# Fitting a nanobody to a bacterial DUF3375 protein

The site on this bacterial DUF3375 family protein posed a familiar problem: nonpolar side chains lay among charged ones, across helices, strands and loops. A binder had to cover greasy surface without stranding a charge away from water. Every structure and effect on binding described here was a computational call, not a measurement.

Target sequence: MALDYTTLDILRQNHPAWRLLRAQHAPLVASFLHRVFIVPNVRILSQADLVEALEDELFALRQQQGADLFPGTAQNYLNDWADNEKGWLRKFYPEGTDEPHFDLTAATEKALSWLEGLTE

Starting nanobody: EVQLQASGGGLVQAGGSLRLSCAASGSDWEINSMAWYRQSPGKERELVAKSIGIFIKYADSVKGRFTISNDAAKNTVDLQMNSLKPEDTAVYYCNALAYRTVGGELKAPDVWGQGTQVTVSS

Residues are numbered sequentially along each chain, not by an antibody scheme, and all edits were to the binder.

Initially, the binder's CDR1 residue Asn32 hydrogen-bonded to the backbone of target Arg43 and Ile44. In CDR2, Ile52 and Phe55 packed around target Leu45, while Lys50 and Lys57 formed salt bridges with target Asp49. In CDR3, Leu97, Tyr99 and Leu106 gathered around target Ile44.

## CDR2 and the CDR3 backbone

Benchmarked against the starting design, the candidate with I54E, I56T and D110S ranked higher for predicted binding and became the current lead. In CDR2, Glu54 packed on target Pro40, and Thr56 made no steady contact. In CDR3, Ser110 packed on target Thr97, and both it and binder Ala108 formed backbone hydrogen bonds with target Glu95. Removing an acid near that glutamate may have helped, though no edit was isolated here.

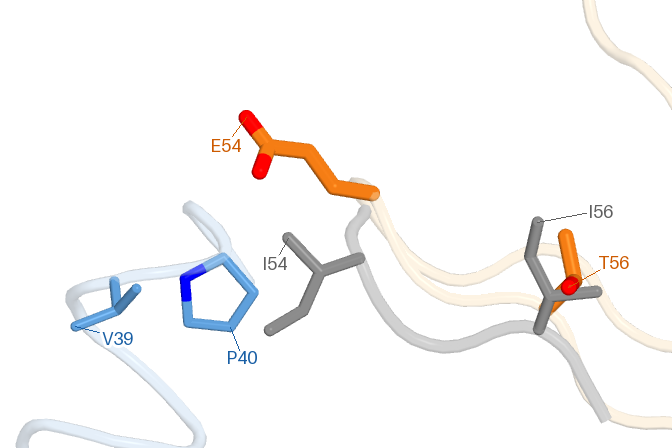
I54E and I56T near target Val39 and Pro40, with old side chains gray, new ones orange and target residues blue. Here and below, any dashes link polar atoms that lie close in one sampled model; the discussion ignores those that don't recur across predictions.

When it came to G53L, F55H and K57Q, predicted binding got worse. Leu53 reached target Val36 and Leu45, but His55 lost the packing on target Pro40, and Gln57 gave up salt bridges to target Asp49 and Glu52. The new contacts apparently did not repay these losses.

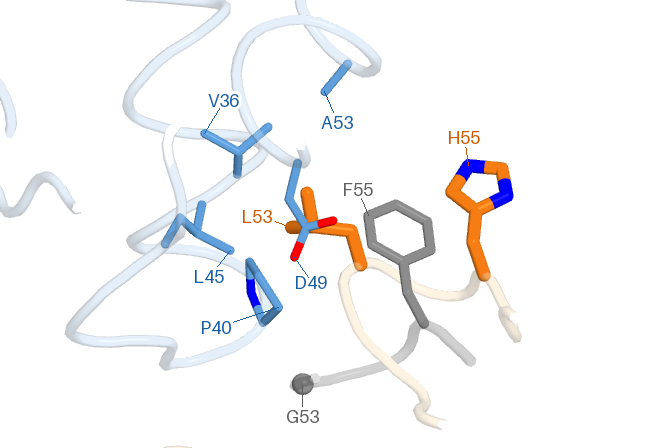
G53L and F55H with target Val36, Pro40, Leu45, Asp49 and Ala53.

With L97Q, Y99R and A108S applied, predicted binding fell sharply, and no reliable pose emerged. The original residues had packed against target Arg43, Ile44, Phe92 and Pro94. Making this cluster more polar, with a positive charge near Arg43, plausibly disrupted it.

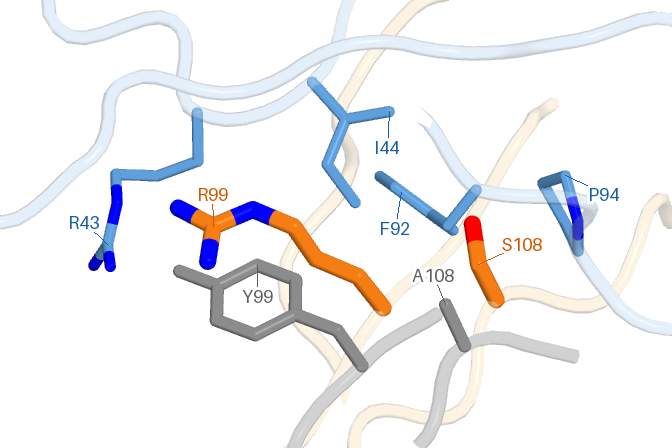
A108S and Y99R with target Arg43, Ile44, Phe92 and Pro94.

The E54I candidate was predicted to bind better and became the current lead. The restored isoleucine only grazed the target, but binder Phe55 shifted from target Pro40 to Val36, Leu45 and Asp49, suggesting an indirect benefit. The earlier gain therefore probably came from I56T, D110S or both, which were carried forward.

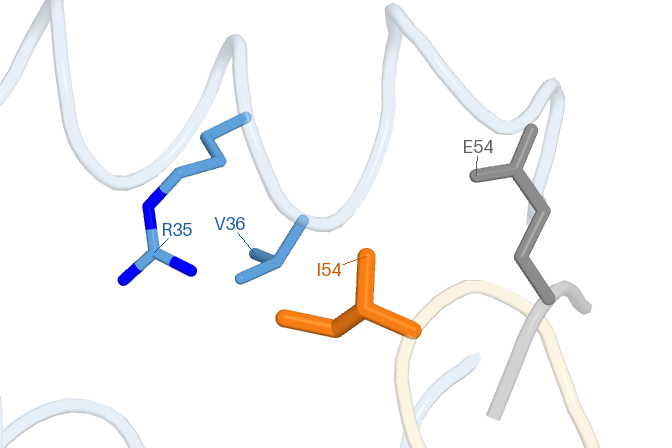
E54I beside target Arg35 and Val36.

## Along the target's Pro40–Ser46 loop

What N32Y and T101W did to predicted binding was reduce it greatly, leaving no dependable pose. Binder Asn32 had hydrogen-bonded to this loop's backbone, while binder Thr101 had only brushed target Arg43. Losing the amide, or crowding the loop with large rings, could explain the result.

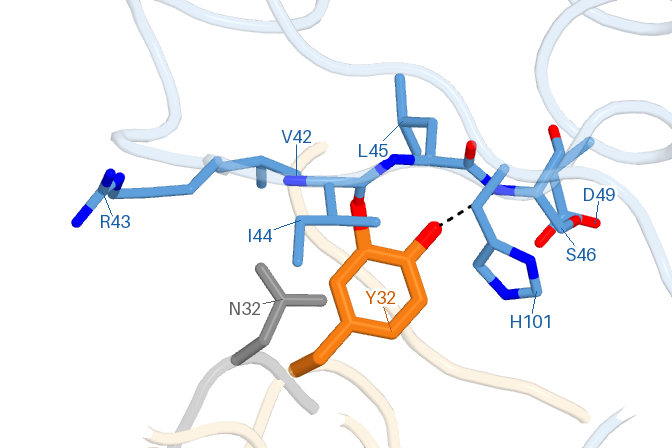
N32Y amid target Val42, Arg43, Ile44, Leu45, Ser46, Asp49 and His101.

Set against the current lead, G53L alone ranked far lower for predicted binding. Leu53 packed on target Val42, which glycine had scarcely touched, but binder Phe55 left target Val36 and Leu45, and binder Asn32 lost its bond to target Arg43. Glycine's small size or backbone freedom probably let CDR2 seat properly.

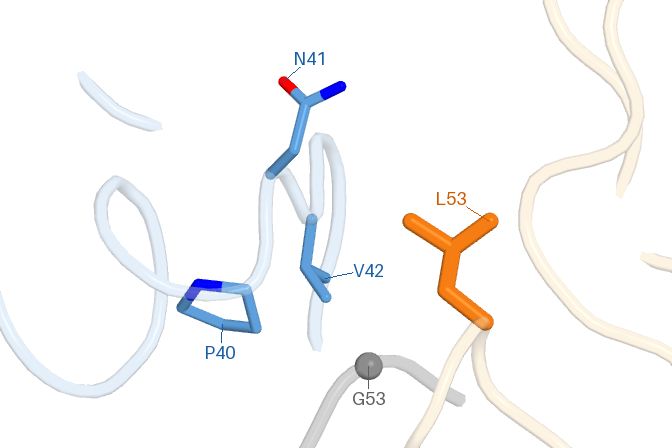
G53L beside target Pro40, Asn41 and Val42.

## CDR3 at the target's strands and Glu95 loop

For L106Q with S110R, predicted binding got worse. Gln106 kept leucine's packing on target Arg90 and Phe92 and hydrogen-bonded to Arg90, while Arg110 kept its backbone bond and added a hydrogen bond to target His101. The contacts alone did not explain the decline, although polar groups must shed water to pair up and can lose on the exchange.

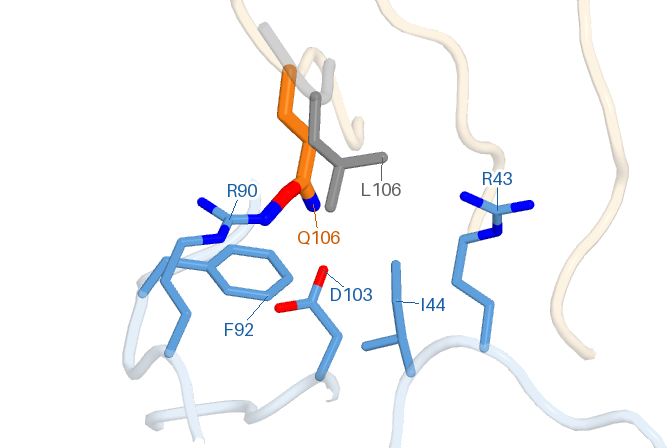
L106Q with target Arg43, Ile44, Arg90, Phe92 and Asp103.

Once L106F and P109I were applied, expected binding went up, and this candidate became the current lead. Phe106 extended leucine's contacts with target Arg90 and Phe92 to Arg43 and Ile44. An aromatic ring suits such a patch because it can lie against both hydrocarbon and arginine's flat charged group. Ile109 packed on target Glu95, which proline had hardly reached, so either edit could have contributed.

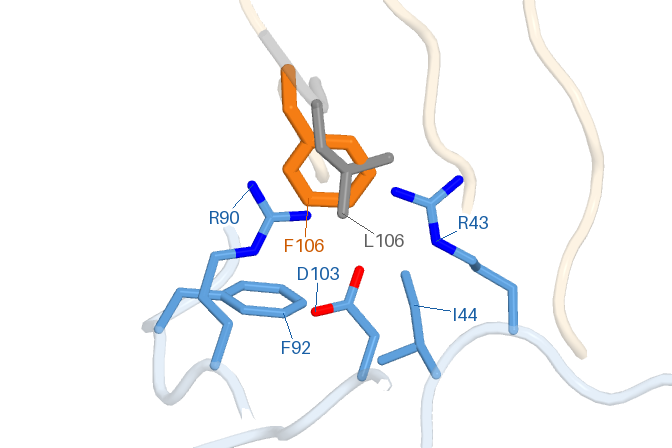
L106F with target Arg43, Ile44, Arg90, Phe92 and Asp103.

The I109V candidate was predicted to bind about as well, and the current lead stayed. Valine still packed on target Glu95, so isoleucine's extra carbon seemed dispensable.

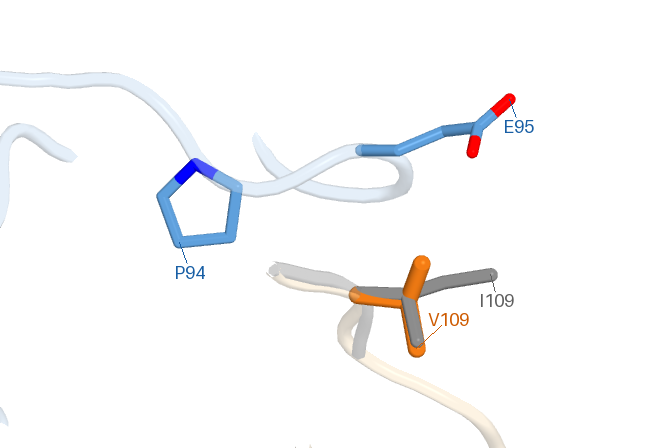
I109V beside target Pro94 and Glu95.

Together, I54A, F106L and I109P greatly reduced predicted binding. Leu106 lost target Arg43, Pro109 drew back from target Glu95, and Ala54 gave up isoleucine's packing on target Val36. Binder Phe55 again slid toward target Pro40. The drop exceeded the earlier gain from L106F and P109I, suggesting that Ala54 carried its own cost.

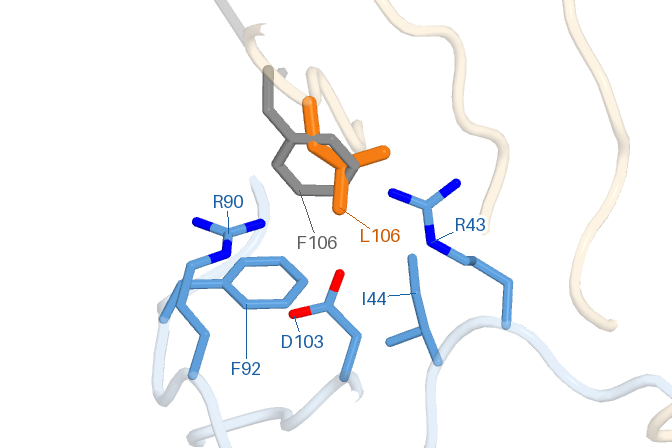
F106L with target Arg43, Ile44, Arg90, Phe92 and Asp103.

Compared with the current lead, the candidate carrying L97R, A108T and S110Y ranked far lower for predicted binding. Arg97 kept target Pro94 but lost Ile44. Thr108 touched Ile44 instead of target Phe92 and Pro94, and Tyr110 made no lasting contact. Both backbone bonds to target Glu95 disappeared, perhaps because the larger side chains held the loops apart.

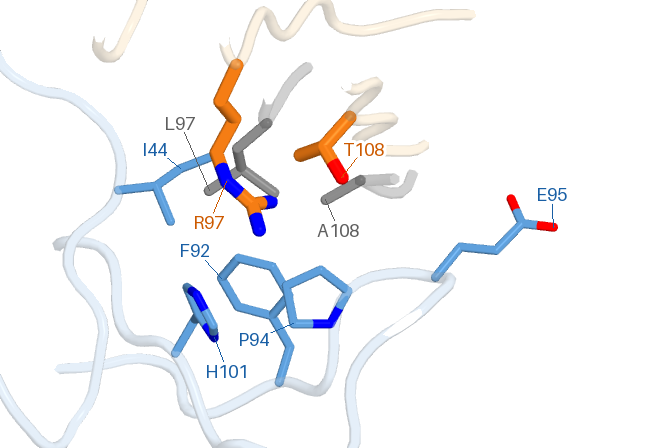
A108T and L97R with target Ile44, Phe92, Pro94, Glu95 and His101.

When it came to F106M and I109L, predicted binding stayed about where it was, and neither edit was kept. Met106 retained target Arg43, Ile44 and Phe92, trading Arg90 for Asp103, while Leu109 still packed on target Glu95. A long, flexible nonpolar chain could apparently stand in for the ring.

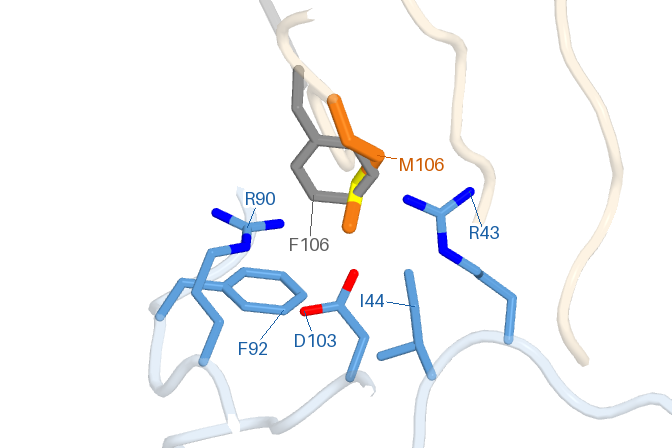
F106M with target Arg43, Ile44, Arg90, Phe92 and Asp103.

With I109E applied, predicted binding stayed roughly flat, leaving the current lead in place. Glutamate preserved the packing on target Glu95 despite bringing like charges close together. Perhaps water screened the charged tips while the carbon chains touched.

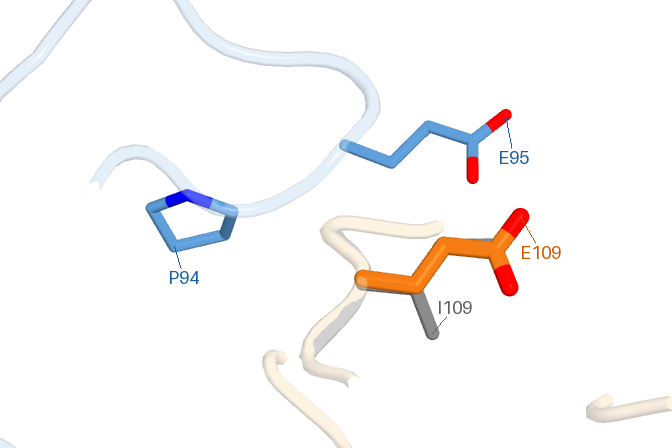
I109E beside target Pro94 and Glu95.

## Around target Val36 and Ile44

The candidate with F55L and F106I was predicted to bind worse. Leu55 touched target Pro40 in place of Val36, Leu45, Asp49 and Ala53, and Ile106 retained only target Arg43. Both replacements were hydrophobic, so reach and shape probably mattered too.

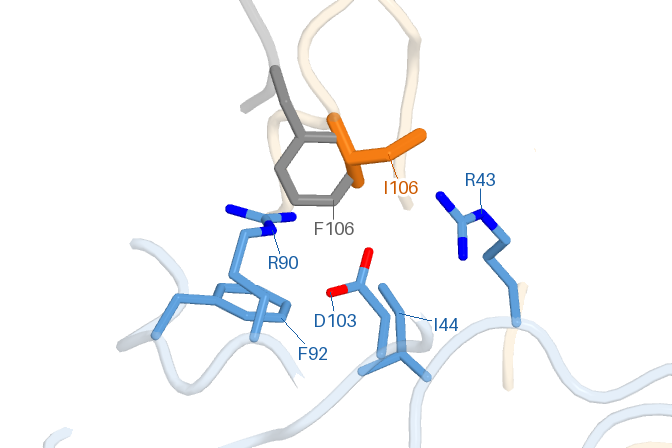
F106I with target Arg43, Ile44, Arg90, Phe92 and Asp103.

The effect of L97I, Y99L and I109L was to reduce predicted binding. Ile97 held target Ile44 but lost Pro94, and binder Ile54 left target Val36. Leu99 and Leu109 kept their predecessors' partners. Since Leu109 had appeared tolerated earlier, the altered branching at 97 or the missing ring at 99 seemed likelier causes.

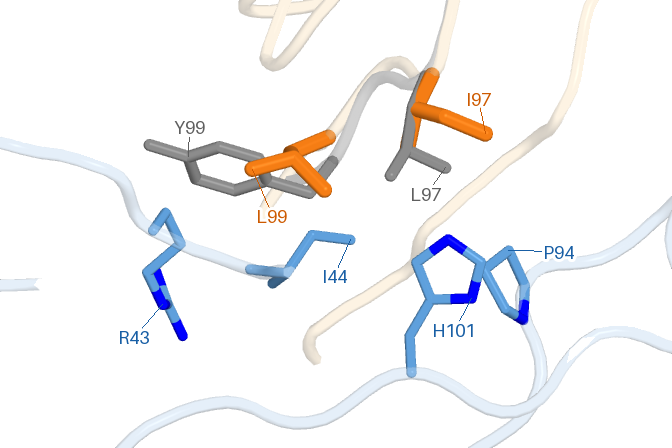
L97I and Y99L with target Arg43, Ile44, Pro94 and His101.

Benchmarked against the current lead, the candidate with N32E, A108H and I109N ranked far lower for predicted binding and gave no trustworthy pose. Asn32 had bonded to target Ile44's backbone, Ala108 had nestled against target Phe92 and Pro94, and Ile109 had packed on target Glu95. Glutamate lacks asparagine's side-chain hydrogen-bond donor and histidine needs more room than alanine, but the effects could not be separated.

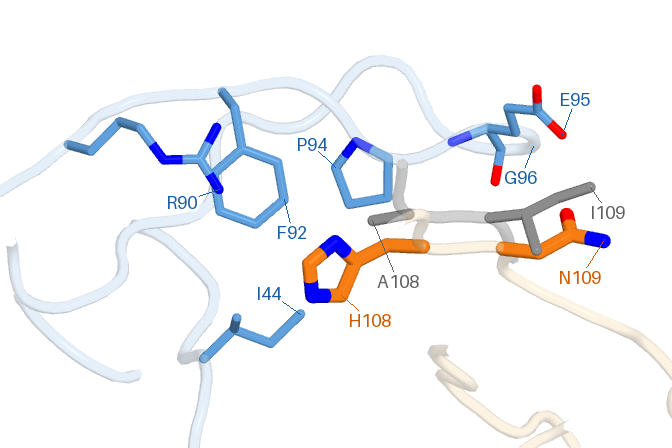
A108H and I109N with target Ile44, Arg90, Phe92, Pro94, Glu95 and Gly96.

## The whole interface

The best design overall carried I56T, L106F, P109I and D110S. Its interface was modelled confidently, and its predicted binding was far better than the starting design's.

Final nanobody: EVQLQASGGGLVQAGGSLRLSCAASGSDWEINSMAWYRQSPGKERELVAKSIGIFTKYADSVKGRFTISNDAAKNTVDLQMNSLKPEDTAVYYCNALAYRTVGGEFKAISVWGQGTQVTVSS

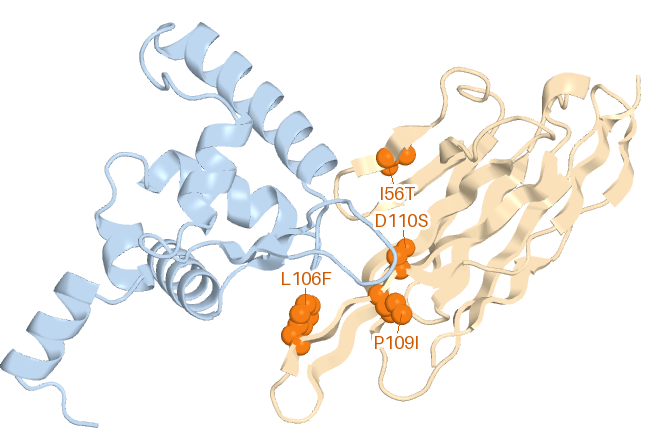
The final complex, with the target pale blue, the binder pale orange and side chains that differ from the start as orange spheres.

The predictions favored nonpolar cover for target Ile44 and its surroundings, supplied by binder Leu97, Tyr99 and phenylalanine, or perhaps methionine, at 106. Binder Asn32 provided an amide for the target backbone there. Small binder residues, Ala108 and Ser110, accompanied backbone pairing with target Glu95, while position 109 accepted both nonpolar and acidic side chains.

In CDR2, the predictions favored Gly53, Ile54 and Phe55, with the ring seated on target Val36 and Leu45. Binder Ile52 packed on target Val42 and Leu45, and binder Lys50 paired with target Asp49, though neither was varied.

The clearest things to avoid were leucine at binder position 53 and glutamate at 54. Evidence from combined edits also argued against polar residues at 97 or 106, bulk at 108 or 110, and replacing Asn32 or Phe55.